# Designing an antibody Fv against platelet factor 4

The target is rat platelet factor 4: VTRASPEESDGDLSCVCVKTSSSRIHLKRITSLEVIKAGPHCAVPQLIATLKNGSKICLDRQVPLYKKIIKKLLES

The starting Fv, with VH and VL each numbered sequentially, is: VH: EVQLVQSGAEVKKPGASVKVSCKASGYTSTDYFIHWVRQAPGQGLEWIGYIDPRFGTPTYRRKFQGRVTMTADTSTSTVYMELSSLRSEDTAVYYCARLLVSSYLRGDRDYWGQGTLVTVSS VL: DVQVTQSPSSLSASVGDRVTITCRSSQSLLDDNGINFLSWYLHKPGKAPQLLIYEASKRESGVPDRFSGSGSGTDFTLTISSLQPEDFATYYCQQNYDSQYTFGQGTKVEIK

Computed backbone of the complex, before any changes:
Amino acid sequence: VTRASPEESDGDLSCVCVKTSSSRIHLKRITSLEVIKAGPHCAVPQLIATLKNGSKICLDRQVPLYKKIIKKLLES
Amino acid sequence: EVQLVQSGAEVKKPGASVKVSCKASGYTSTDYFIHWVRQAPGQGLEWIGYIDPRFGTPTYRRKFQGRVTMTADTSTSTVYMELSSLRSEDTAVYYCARLLVSSYLRGDRDYWGQGTLVTVSS
Amino acid sequence: DVQVTQSPSSLSASVGDRVTITCRSSQSLLDDNGINFLSWYLHKPGKAPQLLIYEASKRESGVPDRFSGSGSGTDFTLTISSLQPEDFATYYCQQNYDSQYTFGQGTKVEIK
């Protein structure tokens, strides 16, 4: 779990993700997935995938495939 | 500030083992893989493997499979790399690193330890 | 295993020269999202390697704009548009497509 804002102030950029992937990521490349809930420091939920190569990427939660993945993870 | 601090230089005989530590600070150590890379004198950079410290799961380059063990101690934010059955060609500077591959998160950067010289001599 | 091969192995250049180093991969490094998993590193004796370029073409923070990367798939190029005294070093490409990483053999850039 990553906390984004080491030097946070009111109205500052406090979200961890600075961009999201616009394309589908194959599930087989993902080793872990984390959801950071919306809160006072970031108004939107953040979906962060760790790939097999160690890259951390932010997924666009509006993509239908990721909605399904989020639902599946929350059910477990 | 993010720092990776490695243990000091080691001198070993052939056939021995060496264990190098890498202590992370300035970030949550379980959030990122730690890689190990070495460079022997007069040689290029050589990737050894990485460990996911959250789960303690390593991945090793095939060449090193069976001789390398990577472990993590989350309570001290420290990762270890142990190389066994040492040979003279294992003489090298060993680096731990948090590698940047793609930049999606605030503060994503490449970070390297200072290097640990391991000398294997008979 | 994915191999990456650099060319040339060494070169001599003067301050101000344009330098081009190539890296060829045995397999495509381009993923389904259009990202090329190829990085370029600078390494000087006694110092840790320094990342210059990631995703084939993106500069790491603080890297001067004289460094640029290009290419896709299997063929990649690092270009230094006007060589500076601090740029004499050994340069490595690194493929990082999946769980196995590979460095090229290196290209030493020496003062002429």

Every structure and binding outcome here is a prediction from a modeled complex, not a measurement.

Variant 1. The changes are VH Val101 to Tyr and VL Tyr97 to Thr. The valine rests against target Ser55, while the Tyr97 backbone hydrogen bonds to target Arg29 and Asn53. Under these changes, predicted affinity holds steady, and the parent sequence stays. The new tyrosine only grazes Ser55, and Thr97 has no lasting contact. The pose shifts, and new links to target Arg3, Glu8 and Thr31 may offset the losses.

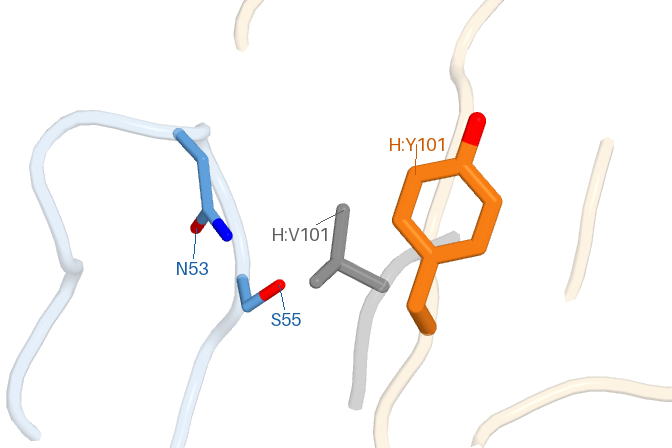
VH Val101 to Tyr, with the old side chain in gray, the new one in orange, and target Asn53 and Ser55 in blue. Dashes in these pictures mark polar contacts in a single prediction; the description keeps to bonds found in a majority of the models.

Variant 2. VH Arg54 to Lys comes with VL Tyr101 to Trp. The arginine hardly reaches target Glu34, while the tyrosine lies against target Asn53 and hydrogen bonds to its backbone. The pair leaves modeled affinity as is and is not kept. Lys54 forms a salt bridge with Glu34, and Trp101 stays against Asn53 without the hydrogen bond, so gain and loss may cancel.

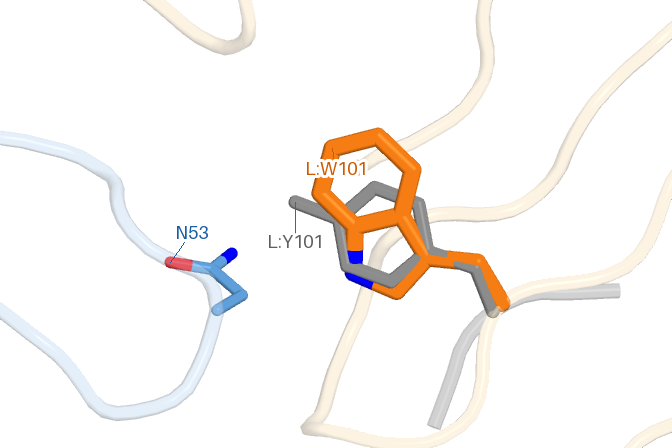
VL Tyr101 to Trp beside target Asn53.

Variant 3. VL Tyr101 to His alters the same neighbor of target Asn53, this time alone. It is predicted to make little difference to binding, and the parent sequence stands. Histidine preserves both the packing and the hydrogen bond, suggesting that a smaller polar ring can do the same job.

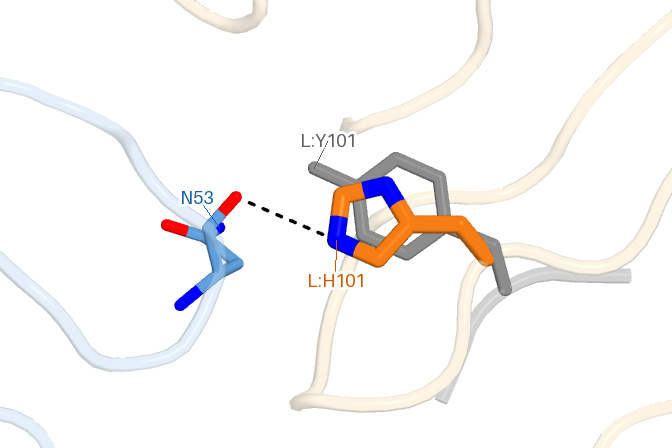
VL Tyr101 to His beside target Asn53.

Variant 4. This pairs VH Arg106 to Leu with VL Lys58 to Gly. The arginine lies on target Val16 and Val18 and hydrogen bonds to the backbones of target Cys15 and Val16. The lysine sits near a like charge, target Lys19. With these changes, predicted affinity goes down, and both are dropped. Leu106 retains the valine contacts but loses the Cys15 bond, and Gly58 has no stable contact. Removing an apparent repulsion is evidently not enough, though either change could carry the cost.

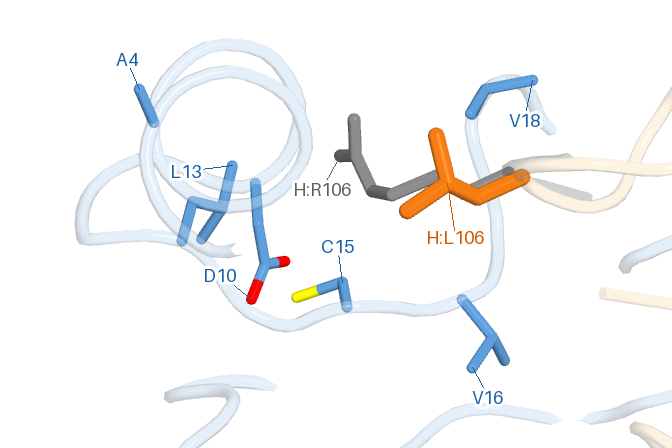
VH Arg106 to Leu with target residues including Cys15, Val16 and Val18.

Variant 5. The changes are VH Phe33 to Ser and VH Tyr104 to Ala. Phe33 covers target Thr50 and Gly54. Tyr104, in CDR-H3, pairs its backbone with target Val18 and nestles among target Lys19, Thr20, Ser21, Ile57 and Cys58. The variant weakens computed affinity and is set aside. Ser33 just brushes Gly54, Ala104 retains only Ile57, and the pose shifts. Losing two rings likely removes too much buried surface.

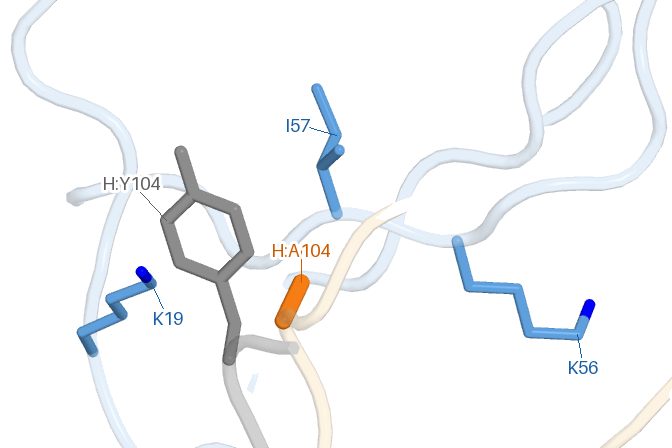
VH Tyr104 to Ala near target Lys19, Lys56 and Ile57, with the old binder overlaid on the new pose.

Variant 6. VH Ser103 to Tyr replaces a small residue whose backbone hydrogen bonds to target Lys19. It is predicted to impair binding severely, so the serine stays. There is no reliable pose from which to read new contacts. One possibility is that the bulky ring disturbs how CDR-H3 sits against the target.

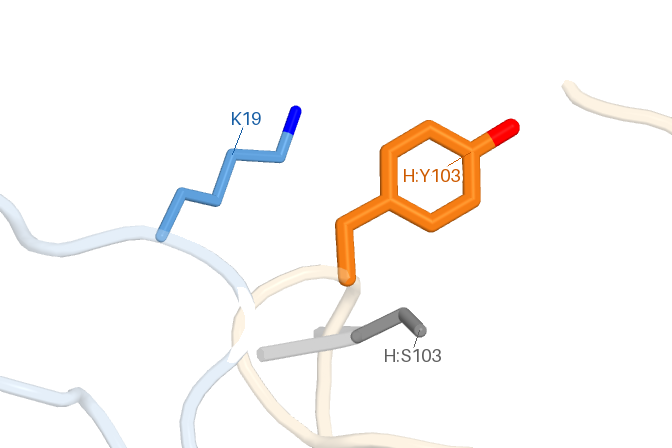
VH Ser103 to Tyr with target Lys19.

Variant 7. VH Tyr104 to Ile joins VL Lys58 to Asp, altering the ring that spans target Lys19 through Ser21 and the charge near Lys19. Under this pair, expected affinity goes down, and the parent sequence is retained. Ile104 keeps the backbone bond to target Val18 and touches target Lys56, Ile57 and Cys58, but gives up Lys19 through Ser21. Asp58 finds no salt bridge, and VH Arg106 loses its bond to target Cys15. Reduced coverage at position 104 may contribute, although its effect is not isolated.

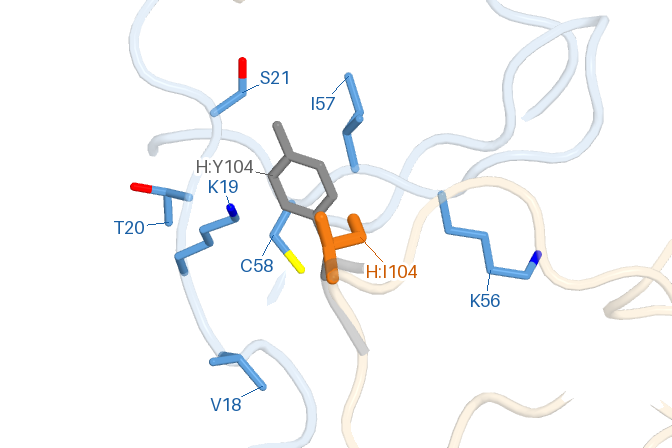
VH Tyr104 to Ile with target Val18 through Ser21 and Lys56 through Cys58.

Variant 8. VL Tyr97 to Gln changes the CDR-L3 residue whose backbone bonds to target Arg29 and Asn53. It improves predicted affinity, and the variant becomes the parent sequence. Gln97 only skims those two residues, while VL Asn33 gains a hydrogen bond to target Ser23. The local contacts do not explain the gain, which may come from neighboring loops settling differently.

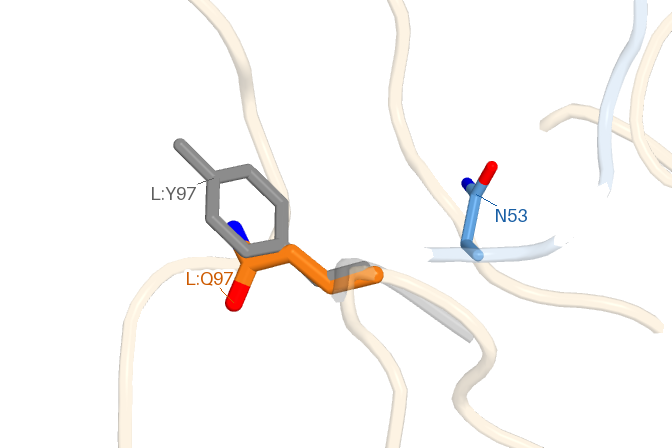
VL Tyr97 to Gln beside target Asn53.

Variant 9. VL Asp98 to Asn neutralizes a residue in faint contact with target Lys52 and Asn53. It is expected to make no real difference to binding and is not carried forward. Asn98 remains at the fringe of Asn53, so the charge here seems to matter little.

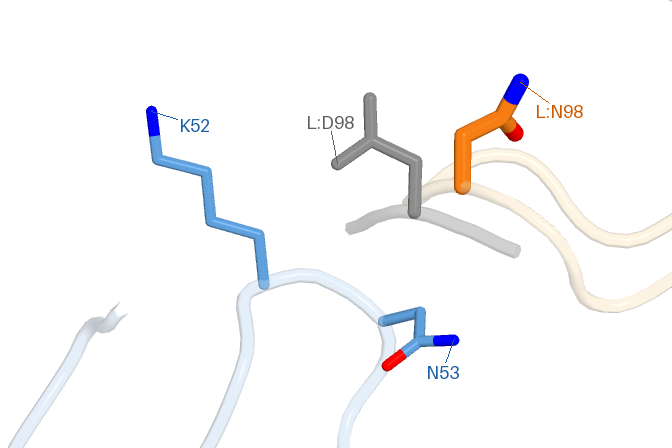
VL Asp98 to Asn with target Lys52 and Asn53.

Variant 10. VH Leu100 to Pro comes with VL Tyr101 to His. The leucine has no regular target contact, while the tyrosine touches and hydrogen bonds to target Asn53. Under the two changes, modeled affinity goes down, and the parent sequence stays. Pro100 makes no lasting contact, and His101 keeps only the hydrogen bond. Elsewhere, links to target Cys15, Ser23 and Arg29 disappear. These scattered losses may explain the decline, but cannot be pinned on either change.

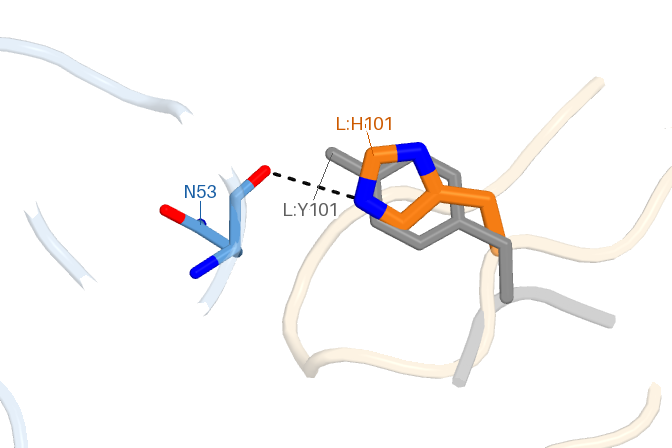
VL Tyr101 to His with target Asn53.

Variant 11. VL Phe37 to Glu replaces a ring that lightly touches target Arg29 and Asn53. The change probably weakens predicted affinity and is not adopted. Glu37 finds no steady partner, and the salt bridge from VL Asp31 to Arg29 is lost, as is the bond from VH Tyr50 to target Lys52. A charge may be hard to accommodate at this edge of the interface.

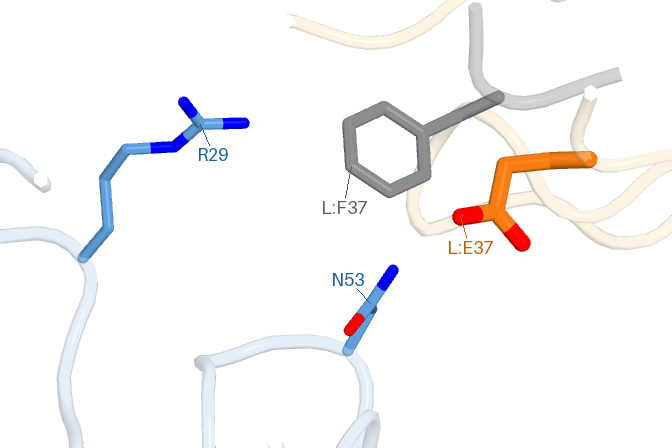
VL Phe37 to Glu with target Arg29 and Asn53.

Variant 12. The changes are VH Arg106 to Val and VL Asn33 to His. The arginine engages target Cys15, Val16 and Val18, and the asparagine hydrogen bonds to target Ser23 and the Arg24 backbone. Together they are predicted to leave binding about the same, and neither is kept. Val106 loses Cys15 but holds the Val16 backbone bond and Val18 packing. His33 exchanges hydrogen bonds for packing against target Ser23 and Ile25, perhaps an even trade.

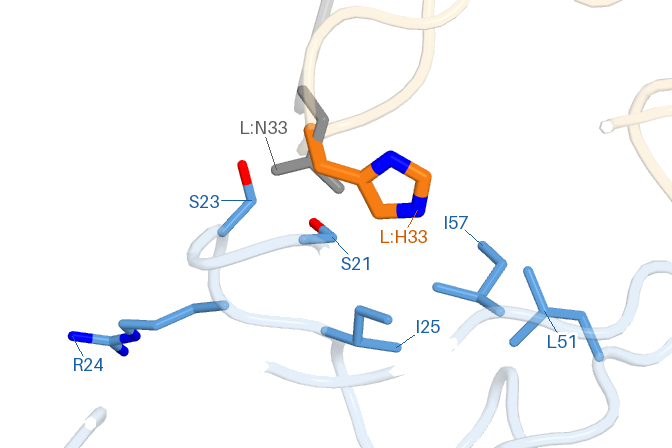
VL Asn33 to His with target residues including Ser23, Arg24 and Ile25.

Variant 13. VH Ser103 to Trp accompanies VH Tyr104 to Thr. In this parent sequence the serine scarcely meets target Lys19, while the tyrosine has its broad packing and its backbone bond to target Val18. With both changes, computed affinity goes down, and the variant is dropped. Trp103 leans on Lys19. Thr104 touches target Ser21 and bonds to the backbones of target Lys56 and Cys58, but loses Val18 and most of the packing. A ring next door seems a poor substitute for one at position 104.

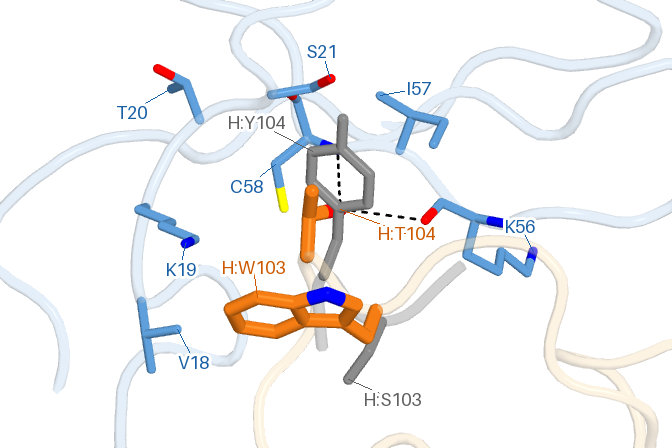
VH Ser103 to Trp and Tyr104 to Thr with target Val18 through Ser21 and Lys56 through Cys58.

Variant 14. VH Arg106 to Lys preserves the charge of the residue contacting target Cys15, Val16 and Val18. It leaves predicted affinity as is, so arginine stays. Lys106 keeps the Val16 backbone bond and swaps the other contacts for a salt bridge to target Glu8 and a hydrogen bond to target Ser14. Backbone pairing needs no particular side chain, which may explain the tolerance.

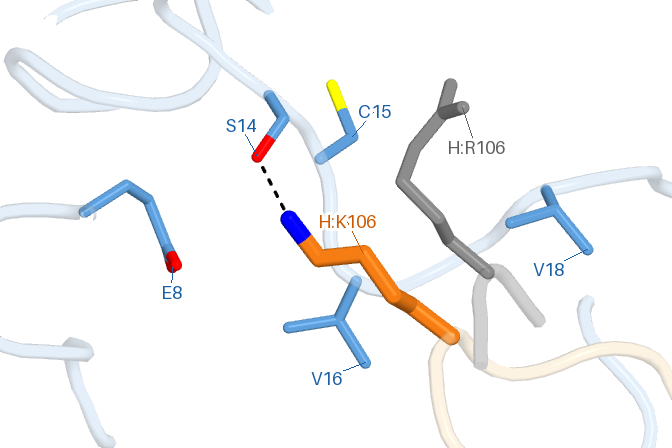
VH Arg106 to Lys with target Glu8, Ser14, Cys15, Val16 and Val18.

Variant 15. VH Leu100 to Pro is paired with VL Gln100 to Asn. Neither old residue has a consistent target contact. The pair is predicted to improve binding greatly and gives the new parent sequence. Pro100 now sits against target Gly54 and Ser55, VH Ser102 touches target Lys56 and bonds to its backbone, and VH Phe33 reaches target Asn53. VL Asn100 has no stable contact. Proline restricts the backbone and may hold CDR-H3 in a closer fit. It made no such contacts in variant 10, however, so any benefit seems to depend on the accompanying change.

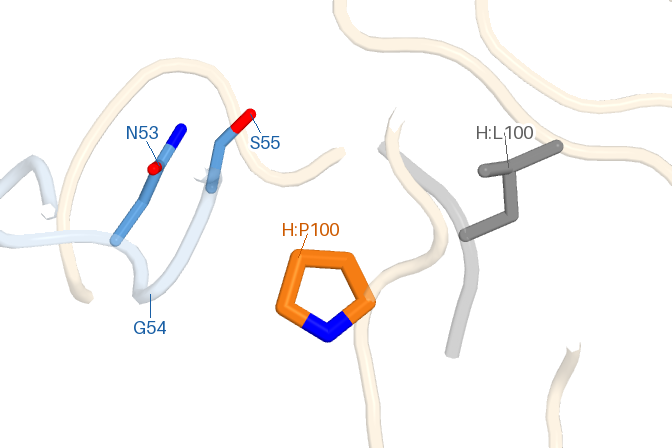
VH Leu100 to Pro with target Asn53, Gly54 and Ser55.

Variant 16. The changes are VH Tyr50 to Gln and VH Tyr104 to Trp. Tyr50 hydrogen bonds to the backbone of target Lys52, and Tyr104 contacts target Val18 through Ser21, Ile57 and Cys58. Under these changes, predicted affinity falls sharply, and the parent sequence stands. Both new residues reproduce the old contacts, which leaves the size of the drop unexplained. Elsewhere, VH Asp31 approaches the like charge of target Glu7 and VL Tyr101 loses its packing against target Asn53, hinting at a poorer overall fit.

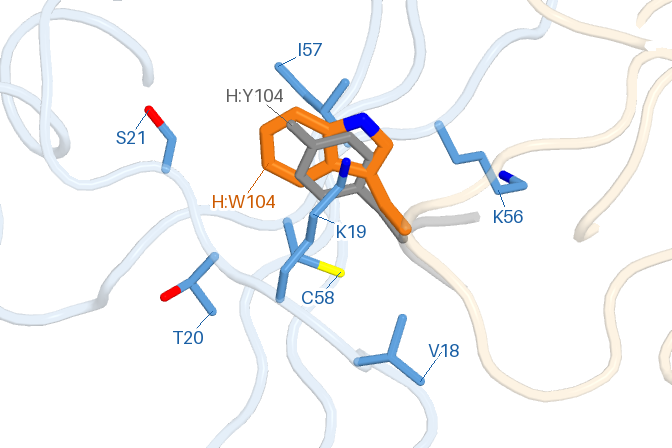
VH Tyr104 to Trp with target Val18 through Ser21 and Lys56 through Cys58.

Variant 17. VL Asn96 to Tyr comes with VL Tyr101 to Ser. Both old residues hydrogen bond to target Asn53, and the tyrosine also rests against it. The pair improves modeled affinity and is carried forward. Tyr96 keeps its backbone bond to Asn53, while Ser101 has no lasting target contact. The contacts do not account for the gain, though relocating bulk within CDR-L3 may help the loop fit.

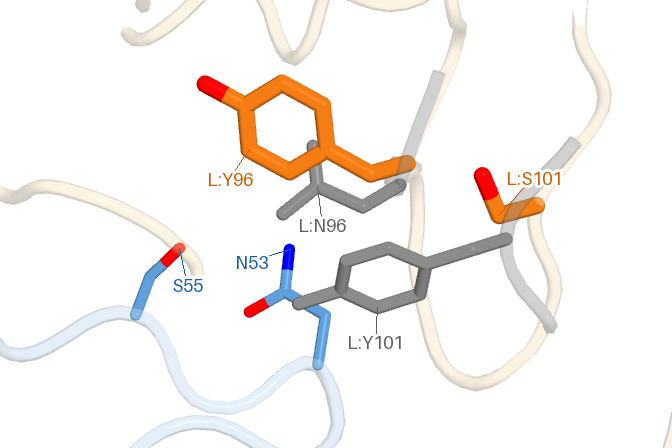
VL Asn96 to Tyr and Tyr101 to Ser with target Asn53 and Ser55.

Variant 17 is the best design overall, with far better predicted binding than the start. It carries VH Leu100 to Pro and, in VL, Asn96 to Tyr, Tyr97 to Gln, Gln100 to Asn and Tyr101 to Ser.

Its sequence is: VH: EVQLVQSGAEVKKPGASVKVSCKASGYTSTDYFIHWVRQAPGQGLEWIGYIDPRFGTPTYRRKFQGRVTMTADTSTSTVYMELSSLRSEDTAVYYCARLPVSSYLRGDRDYWGQGTLVTVSS VL: DVQVTQSPSSLSASVGDRVTITCRSSQSLLDDNGINFLSWYLHKPGKAPQLLIYEASKRESGVPDRFSGSGSGTDFTLTISSLQPEDFATYYCQQYQDSNSTFGQGTKVEIK

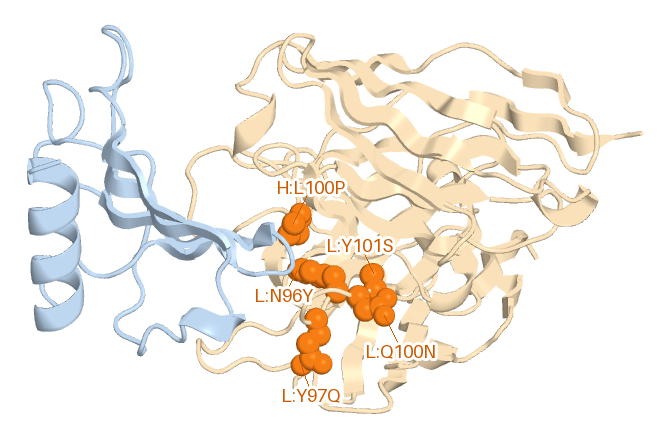
The final complex, with the target in pale blue, the binder in pale orange, and side chains that differ from the start as orange spheres.

Against this target, the predictions favor a CDR-H3 that lies along two stretches, target Cys15 through Ser21 and Gly54 through Cys58. VH positions 104 and 106 pair their backbones with target Val18 and Val16. Tyrosine is the preferred side chain at 104, where every replacement fares worse, although each comes with a second change. Position 106 is more forgiving, accepting lysine alone and valine in a pair. Small serines at VH 102 and 103 supply hydrogen bonds, and proline at VH 100 is favored alongside VL Asn100.

Around target Lys52 through Gly54, the models favor keeping the rings of VH Phe33, VH Tyr50 and probably VL Phe37. CDR-L3 ends up holding target Asn53 through its backbone, with glutamine at VL 97 and the combination of tyrosine at 96 and serine at 101. Polar VL Asp32 and Asn33 add hydrogen bonds to target His26, Ser21 and Ser23.

The predictions argue against a bulky ring at VH 103, against replacing VH Tyr104 even with a larger aromatic, and probably against a negative charge at VL 37. They also give little reason to chase charge pairs, since no variant that adds a salt bridge or replaces VL Lys58 comes out ahead.